Side-chain replacements in a nanobody against a bacterial signal peptide protein

The target is a bacterial protein annotated as a signal peptide protein, possibly a single domain of it.

Target sequence: MRLIKIFVRLLLVSFSLNSFGEFKAEPTDIVGFWLSENKKGVVEIYPKGDAFEGKIVWVKDIYEGKADVKFDIHNPDKSKRKQPLIGLVNLKNFKFDGREWSGGTIYDPQKGKTYKAFMRLSKKDTMKLRGFIGISLFGRTEVWSRQKSATPDSYEKN

Starting nanobody: QVQLQESGGGLVQAGGSLRLSCAASGSTFSDNIYGWYRQAPGKQRELLASITSSGITDYADSVKDRFTISRDNAKNTVYLQINSLKPEDTAVYYCNSLEMIVDEPDIQYWGQGTQVTVSS

Backbone model:
């Protein structure tokens, strides 16, 4: 009794790893919920006309019960200082150029300052956001992470 | 890694013009942000102009009407056109590159600089 099963399946997989590992983004890949690097806020990014905007949808101090509401108290426009942080549009006018979302601004309510910015995805769930005043080399890059909802994933334990 | 080499400096009379070049070698010219700085003796290094990977330009107020940054991705070269030169523009001019790397901190590269001297 000798049945020779010859499973000769020589699969020559031509593995063409892009040796650079570059993620190729589509315009709507930026859409969704993004936790800031300092983990104090979640921004929802959404399309607006031919551009993308973002609004604050979660604030750590509110979620933790340290405040019922937080206001934009450092806004350089005194008439805007009573607006809530939740729902505040803080990302404006980002346009995709095939590589990055650029030409837009980010408003930081903690400092009351607006920065020119661009965003680049390193992965579908990881964004680099560079904010700057004046010249783009005089700035800072933050890493934001995609979330499943307005509440950060670490709080949902999913 | 990126290497940067500036050229096009020299001695010029006030009111003259120069075109500075920054030749980049290395992997990711098209993805990088480029800028020009200058440093006069005894002064802090001053950021003058930048150009993003998407071609968006920005300028310091001190030079915005006289200086023009541009890039040629086919030649891996960044330019600074400097016009209507004044004695106070005398400095060493540096090219800078910022590389945003996947899952790593951003890296800056500096050239060795090119001297611009403006005579009155």
């Amino acid at each position: 009794m000798r049945l020779i099963k010859i499973f000769v399946r020589l699969l020559l997989v031509s593995f063409s790893l892009n040796s650079f590992g570059e993620f190729k983004a589509e315009p709507t890949d930026i859409v969704g919920f993004w936790l800031s690097e300092n983990k104090k806020g979640v921004v929802e990014i959404y399309p607006k006309g031919d551009a993308f905007e973002g609004k604050i949808v979660w604030v750590k101090d509110i979620y933790e019960g340290k405040a019922d509401v937080k206001f934009d108290i450092h806004n350089p426009d005194k008439s805007k200082r009573k607006q809530p942080l939740i729902g505040l549009v803080n990302l404006k006018n980002f346009k995709f150029d095939g590589r990055e979302w650029s030409g837009g601004t980010i408003y930081d309510p903690q400092k009351g300052k607006t920065y020119k910015a661009f965003m680049r995805l390193s992965k579908k769930d990881t964004m680099k956001l560079r904010g700057f005043i004046g010249i783009s080399l005089f700035g800072r890059t933050e890493v934001w992470s995609r979330q499943k909802s307005a509440t950060p994933d670490s709080y949902e334990k999913n | 890694q990126v290497q940067l080499q500036e050229s096009g400096g020299g001695l010029v009379q006030a009111g003259g013009s120069l075109r500075l070049s920054c030749a980049a070698s290395g992997s990711t010219f098209s993805d990088n942000i480029y800028g020009w700085y200058r440093q006069a003796p005894g002064k802090q290094r001053e950021l003058l102009a930048s150009i993003t990977s998407s071609g968006i330009t920005d300028y310091a107020d001190s030079v915005k009407d006289r200086f023009t940054i541009s890039r040629d991705n086919a030649k891996n070269t960044v330019y600074l056109q400097i016009n209507s030169l004044k004695p106070e523009d005398t400095a060493v001019y540096y090219c800078n590159s910022l590389e945003m790397i996947v899952d790593e901190p951003d890296i800056q590269y500096w050239g060795q600089g090119t001297q611009v001297t403006v005579s009155s």

The starting design is a 120-residue VHH that the modelling cannot place reliably on the target, so none of its residues has dependable contacts. All structures and binding effects here are inferred by computation, not observed in experiments. Residues are numbered sequentially along each chain, not by an antibody scheme. Every replacement is in the nanobody, and each variant is compared with the baseline, the best design up to that point.

1. Problem: Asp31Phe/Asp58Thr/Leu98Ile/Asp103Gly alters CDR1, CDR2 and, at the last two positions, CDR3. None of the old residues has a known partner. What happens to the interaction? Solution: The modelled interaction gets weaker, and the baseline stays. The variant also lacks a settled pose. It loses three negative charges, but no single replacement can be blamed.

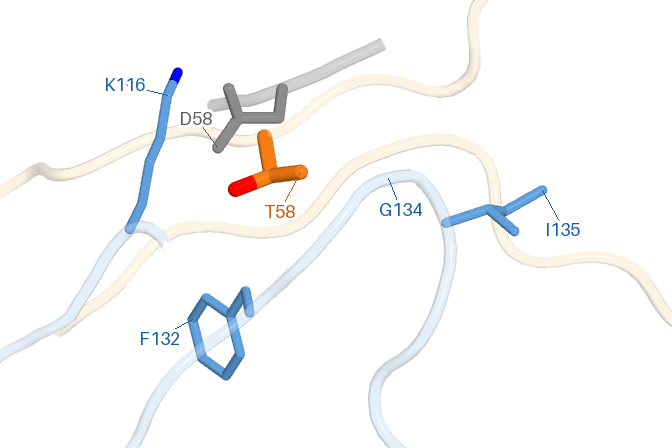
Asp58Thr near the target's Lys116, Phe132, Gly134 and Ile135, with the old side chain gray, the new one orange and target residues blue. Here and below, any dashes link polar atoms that lie close in one sampled model; the description keeps to bonds found in a majority of the models.

2. Problem: Asp106Tyr exchanges a CDR3 carboxylate with no established contacts for a large aromatic side chain. How does the variant compare? Solution: It gives a weaker modelled interaction and is dropped. Placement remains uncertain, so contacts cannot say whether lost charge or added bulk is responsible.

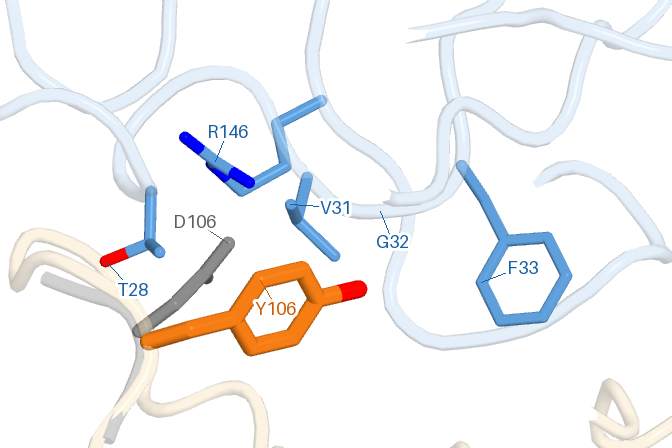
Asp106Tyr, with the old binder laid onto the new pose, near the target's Thr28, Val31, Phe33 and Arg146.

3. Problem: Asn96Ser shortens a polar residue at the base of CDR3 that has no known partner. What is the effect? Solution: The modelled interaction is about the same, and the baseline is retained. The nanobody still has no reliable position, so this says little about what the site prefers.

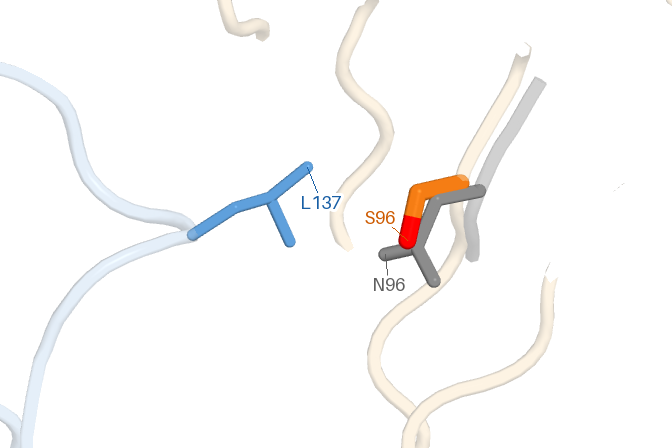
Asn96Ser beside the target's Leu137.

4. Problem: Leu98Ile, now alone, moves a side-chain branch closer to the CDR3 backbone. The leucine has no dependable contacts. Does shape matter here? Solution: The modelled interaction weakens, so leucine stays. No trustworthy pose emerges. Since the two residues are isomers, shape or backbone preference is a likelier cause than hydrophobicity.

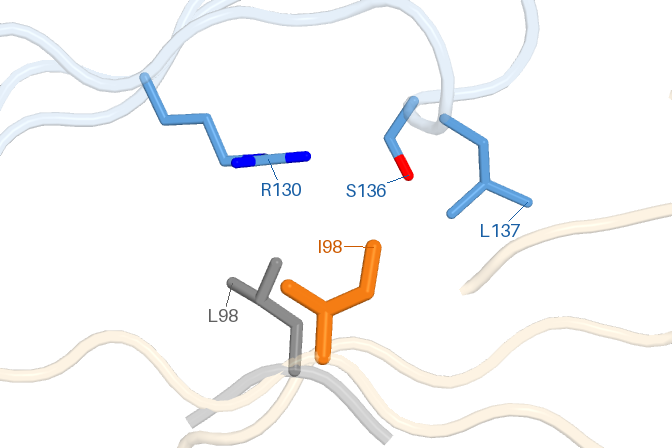
Leu98Ile near the target's Arg130, Ser136 and Leu137.

5. Problem: Asp31Gly/Tyr34Gln/Ser50Phe/Asp58Asn changes two CDR1 and two CDR2 residues, all without assigned contacts. How does the combination fare? Solution: The result is a weaker modelled interaction, and none is kept. With docking still unresolved, the effects of removing two charges and redistributing aromatic bulk cannot be separated.

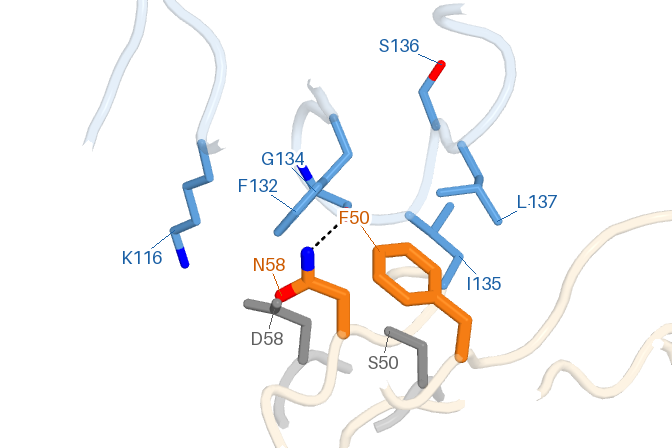
Asp58Asn and Ser50Phe near the target's Lys116, Phe132, Ile135, Ser136 and Leu137.

6. Problem: Asp58Thr alone puts a neutral, branched residue in CDR2, where the aspartate has no known partner. What follows? Solution: The modelled interaction gets weaker, and aspartate remains. There is no firm pose to interpret, but all three variants lacking this carboxylate have fallen behind, suggesting that its charge is useful.

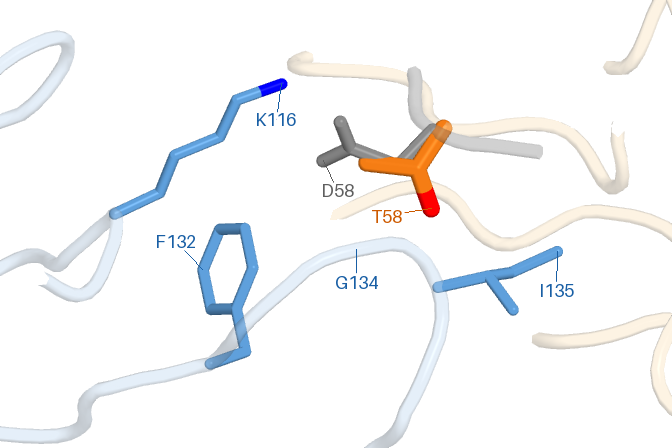
Asp58Thr beside the target's Lys116, Phe132, Gly134 and Ile135.

7. Problem: Ser53Glu adds length and negative charge at a CDR2 position without established contacts. Which way does the interaction move? Solution: In the model it becomes weaker, leaving the baseline unchanged. The placement is again too uncertain to explain why.

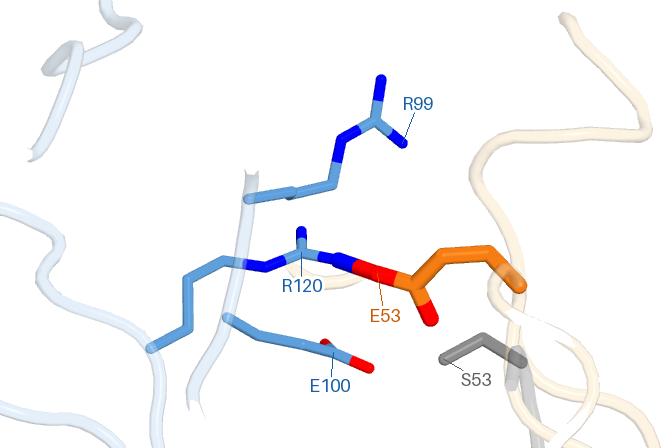
Ser53Glu near the target's Arg99, Glu100 and Arg120.

8. Problem: Ile56Asn/Glu99Asp/Ile101Leu/Val102Ser makes one CDR2 position polar and reshapes three in CDR3. None of the old residues has dependable contacts. What does the set do? Solution: The modelled interaction gets far stronger, a well-defined pose appears, and this variant becomes the baseline. Asn56 hydrogen-bonds to the target's Asp97, Glu100 and Ser102, which isoleucine's side chain could not do. Leu101 lies against the target's Arg120, Ser122 and Lys128, and the backbones of Leu101 and the nanobody's Ser102 both hydrogen-bond to that lysine. Asp99 makes no consistent contact. Plausibly CDR2 now suits a polar target loop while CDR3 fits along a strand, but the credit belongs to the four replacements together.

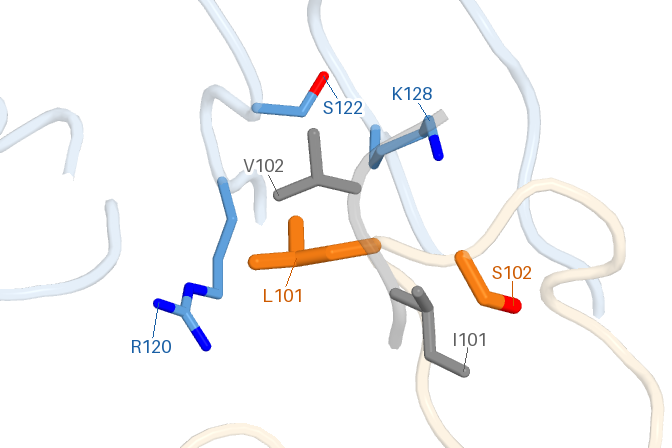
Ile101Leu and Val102Ser beside the target's Arg120, Ser122 and Lys128.

9. Problem: Ser54 in CDR2 hydrogen-bonds to the target's Asp97 and Glu100 and rests against the latter. What does Ser54Glu do? Solution: The modelled interaction becomes far weaker, so serine stays. The defined pose is lost. A longer side chain probably crowds this loop, and its negative charge would face two carboxylates that previously had a hydrogen-bond donor.

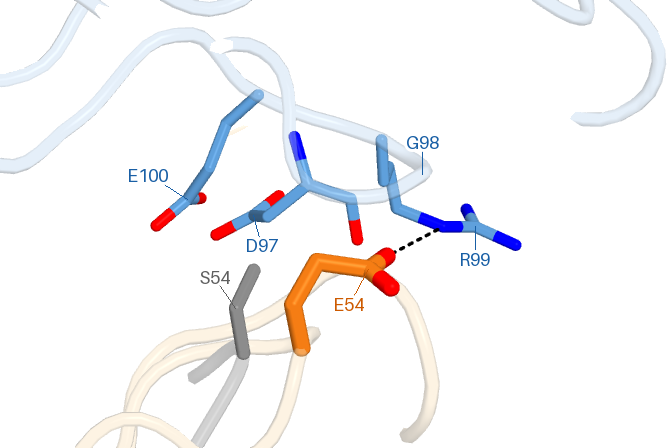
Ser54Glu at the target loop comprising Asp97, Gly98, Arg99 and Glu100.

10. Problem: Asp106 in CDR3 forms a salt bridge with the target's Arg130, leans on Arg140, and hydrogen-bonds to Thr141, including its backbone. How does Asp106Ser compare? Solution: A far weaker modelled interaction rules it out. The nanobody can no longer be placed reliably. Serine, like tyrosine earlier, offers a hydroxyl but no negative charge, so the carboxylate appears to be an anchor.

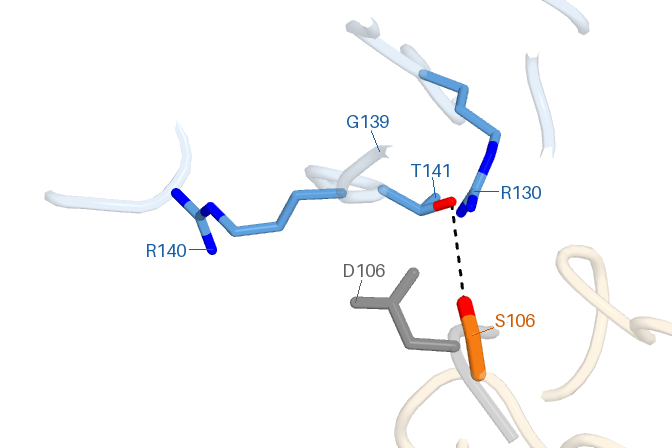
Asp106Ser near the target's Arg130, Arg140 and Thr141.

11. Problem: Tyr59 in CDR2 only grazes the target's Ile135. What comes of removing its hydroxyl with Tyr59Phe? Solution: The modelled interaction gets stronger, and Phe59 enters the baseline. Its contact with Ile135 is just as marginal, so the interface does not explain the gain. An effect within the nanobody is possible.

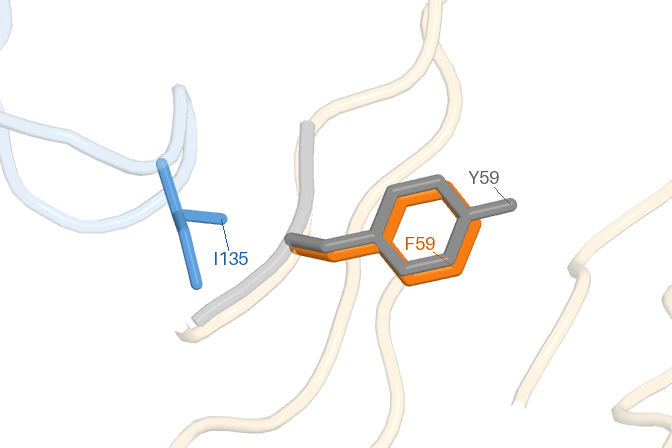
Tyr59Phe near the target's Ile135.

12. Problem: Pro105 in CDR3 sits against the target's Thr141. Pro105Val keeps a nonpolar side chain but frees the backbone. What is the net effect? Solution: The modelled interaction is essentially unchanged, and proline is kept. Valine touches the target's Lys128 as well as Thr141. However, the backbone hydrogen bonds from the nanobody's Asp31 to the target's Arg120 and from Met100 to Lys128 disappear, as does Asp106's packing against Arg140. Gains and losses may cancel.

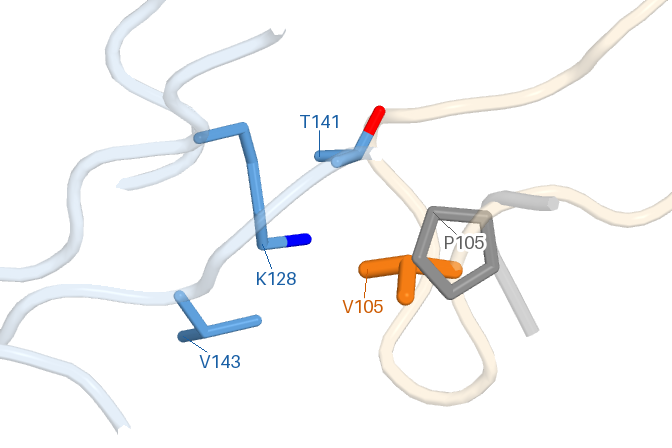
Pro105Val beside the target's Lys128, Thr141 and Val143.

13. Problem: Ser50 in CDR2 hydrogen-bonds to the target's Ser136 and nestles against Leu137. How does the larger amide of Ser50Asn fare? Solution: The modelled interaction is far weaker, and the variant is discarded. Asparagine keeps those contacts, reaches the target's Ile135, and bonds to the backbones of Ser136 and Leu137. Yet the nanobody's Ser53 loses a hydrogen bond to the target's Glu100, Asp58 its salt bridge to Lys116, and Met100 its packing against Arg130. The extra bulk probably shifts the nanobody, enriching one spot at the expense of the wider interface.

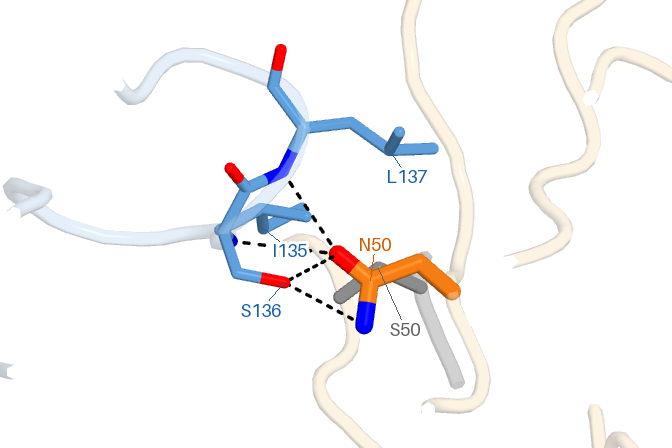
Ser50Asn against the target's Ile135, Ser136 and Leu137.

14. Problem: Ser54Asn places a neutral amide where serine hydrogen-bonds to the target's Asp97 and Glu100. What happens? Solution: The modelled interaction gets far weaker, and the baseline stands. Asparagine bonds to the target's Asp97, including its backbone, and presses against Asp97, Arg99 and Glu100. The hydrogen bond to Glu100 is gone, and the nanobody's Met100 again leaves the target's Arg130. Since both glutamate and asparagine do badly, charge alone is not the explanation; the site probably needs a small hydroxyl side chain.

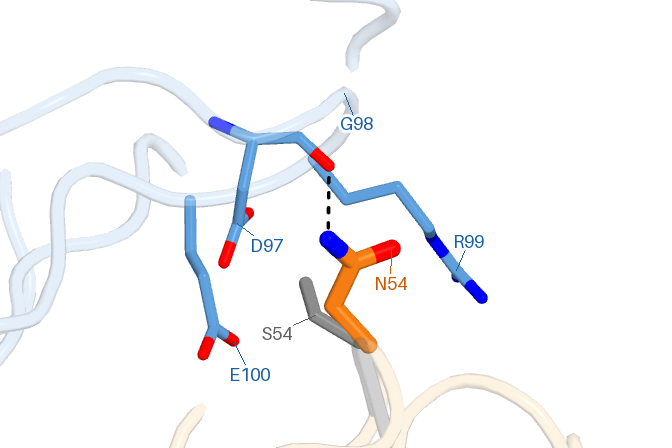
Ser54Asn beside the target's Asp97, Gly98, Arg99 and Glu100.

15. Problem: Tyr34 in CDR1 makes only glancing contact with the target's Leu137. What does the slimmer, flexible side chain of Tyr34Met bring? Solution: The modelled interaction strengthens, and the variant becomes the baseline. Methionine also scarcely reaches Leu137. Meanwhile, the backbone hydrogen bonds from the nanobody's Asp31 to the target's Arg120 and from Met100 to Lys128 are lost, along with Leu101's packing against Ser122. These contacts do not account for the improvement.

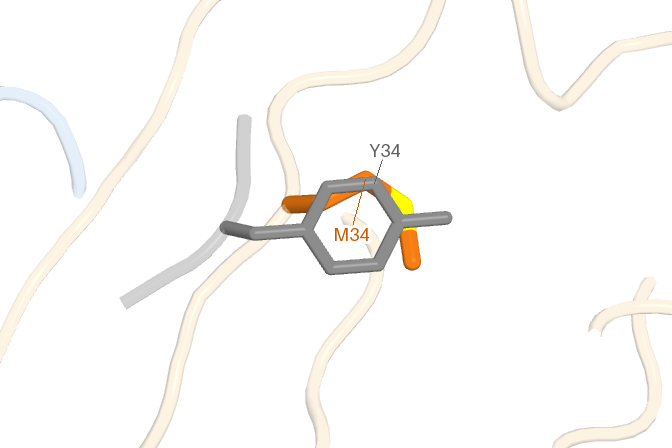
Tyr34Met, with no target residue close enough to be drawn.

The best design overall carries Tyr34Met/Ile56Asn/Tyr59Phe/Glu99Asp/Ile101Leu/Val102Ser. Its modelled interaction is far stronger than the starting design's, and its interface is predicted with confidence.

Final nanobody: QVQLQESGGGLVQAGGSLRLSCAASGSTFSDNIMGWYRQAPGKQRELLASITSSGNTDFADSVKDRFTISRDNAKNTVYLQINSLKPEDTAVYYCNSLDMLSDEPDIQYWGQGTQVTVSS

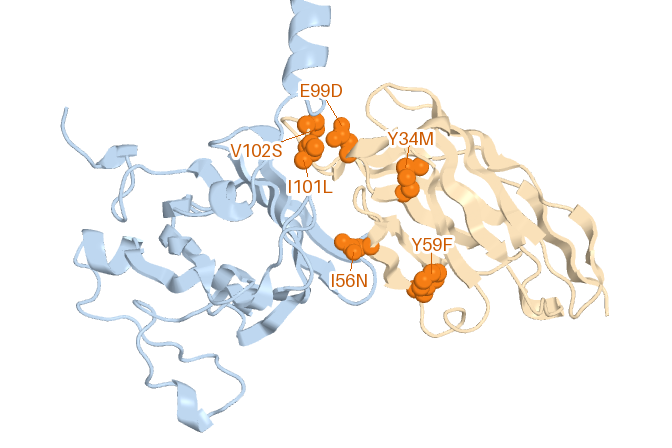
The final complex, with the target pale blue, the nanobody pale orange and side chains that differ from the start as orange spheres.

What does this target want? The predictions favor a binder that spans its basic strands and the loops beside them. Nanobody aspartates meet the positive charges: Asp106 pairs with the target's Arg130, Asp58 with Lys116, and Asp31 with Arg99 and Arg120, although position 31 was never tested alone. Nonpolar side chains supply the packing. The nanobody's Ile33, Leu98 and framework Leu47 gather around the target's Leu137, while Met100, Leu101 and Pro105 cover strand residues including Phe118, Arg120, Lys128 and Thr141. The backbone at nanobody positions 101 and 102 bonds to the target's Lys128.

In CDR2, the predictions favor compact polar residues: Ser50 against the target's Ser136, Ser53 against Arg120, and Thr52, Ser54 and Asn56 around the acidic loop bearing Asp97 and Glu100. They also prefer Met34 and Phe59 to tyrosines at the margins, for reasons the contacts leave open. They argue against enlarging the serines at 50, 53 and 54, removing the charge at 58 or 106, and exchanging Leu98 for isoleucine. Extra local contacts are a poor guide when they cost others across the interface.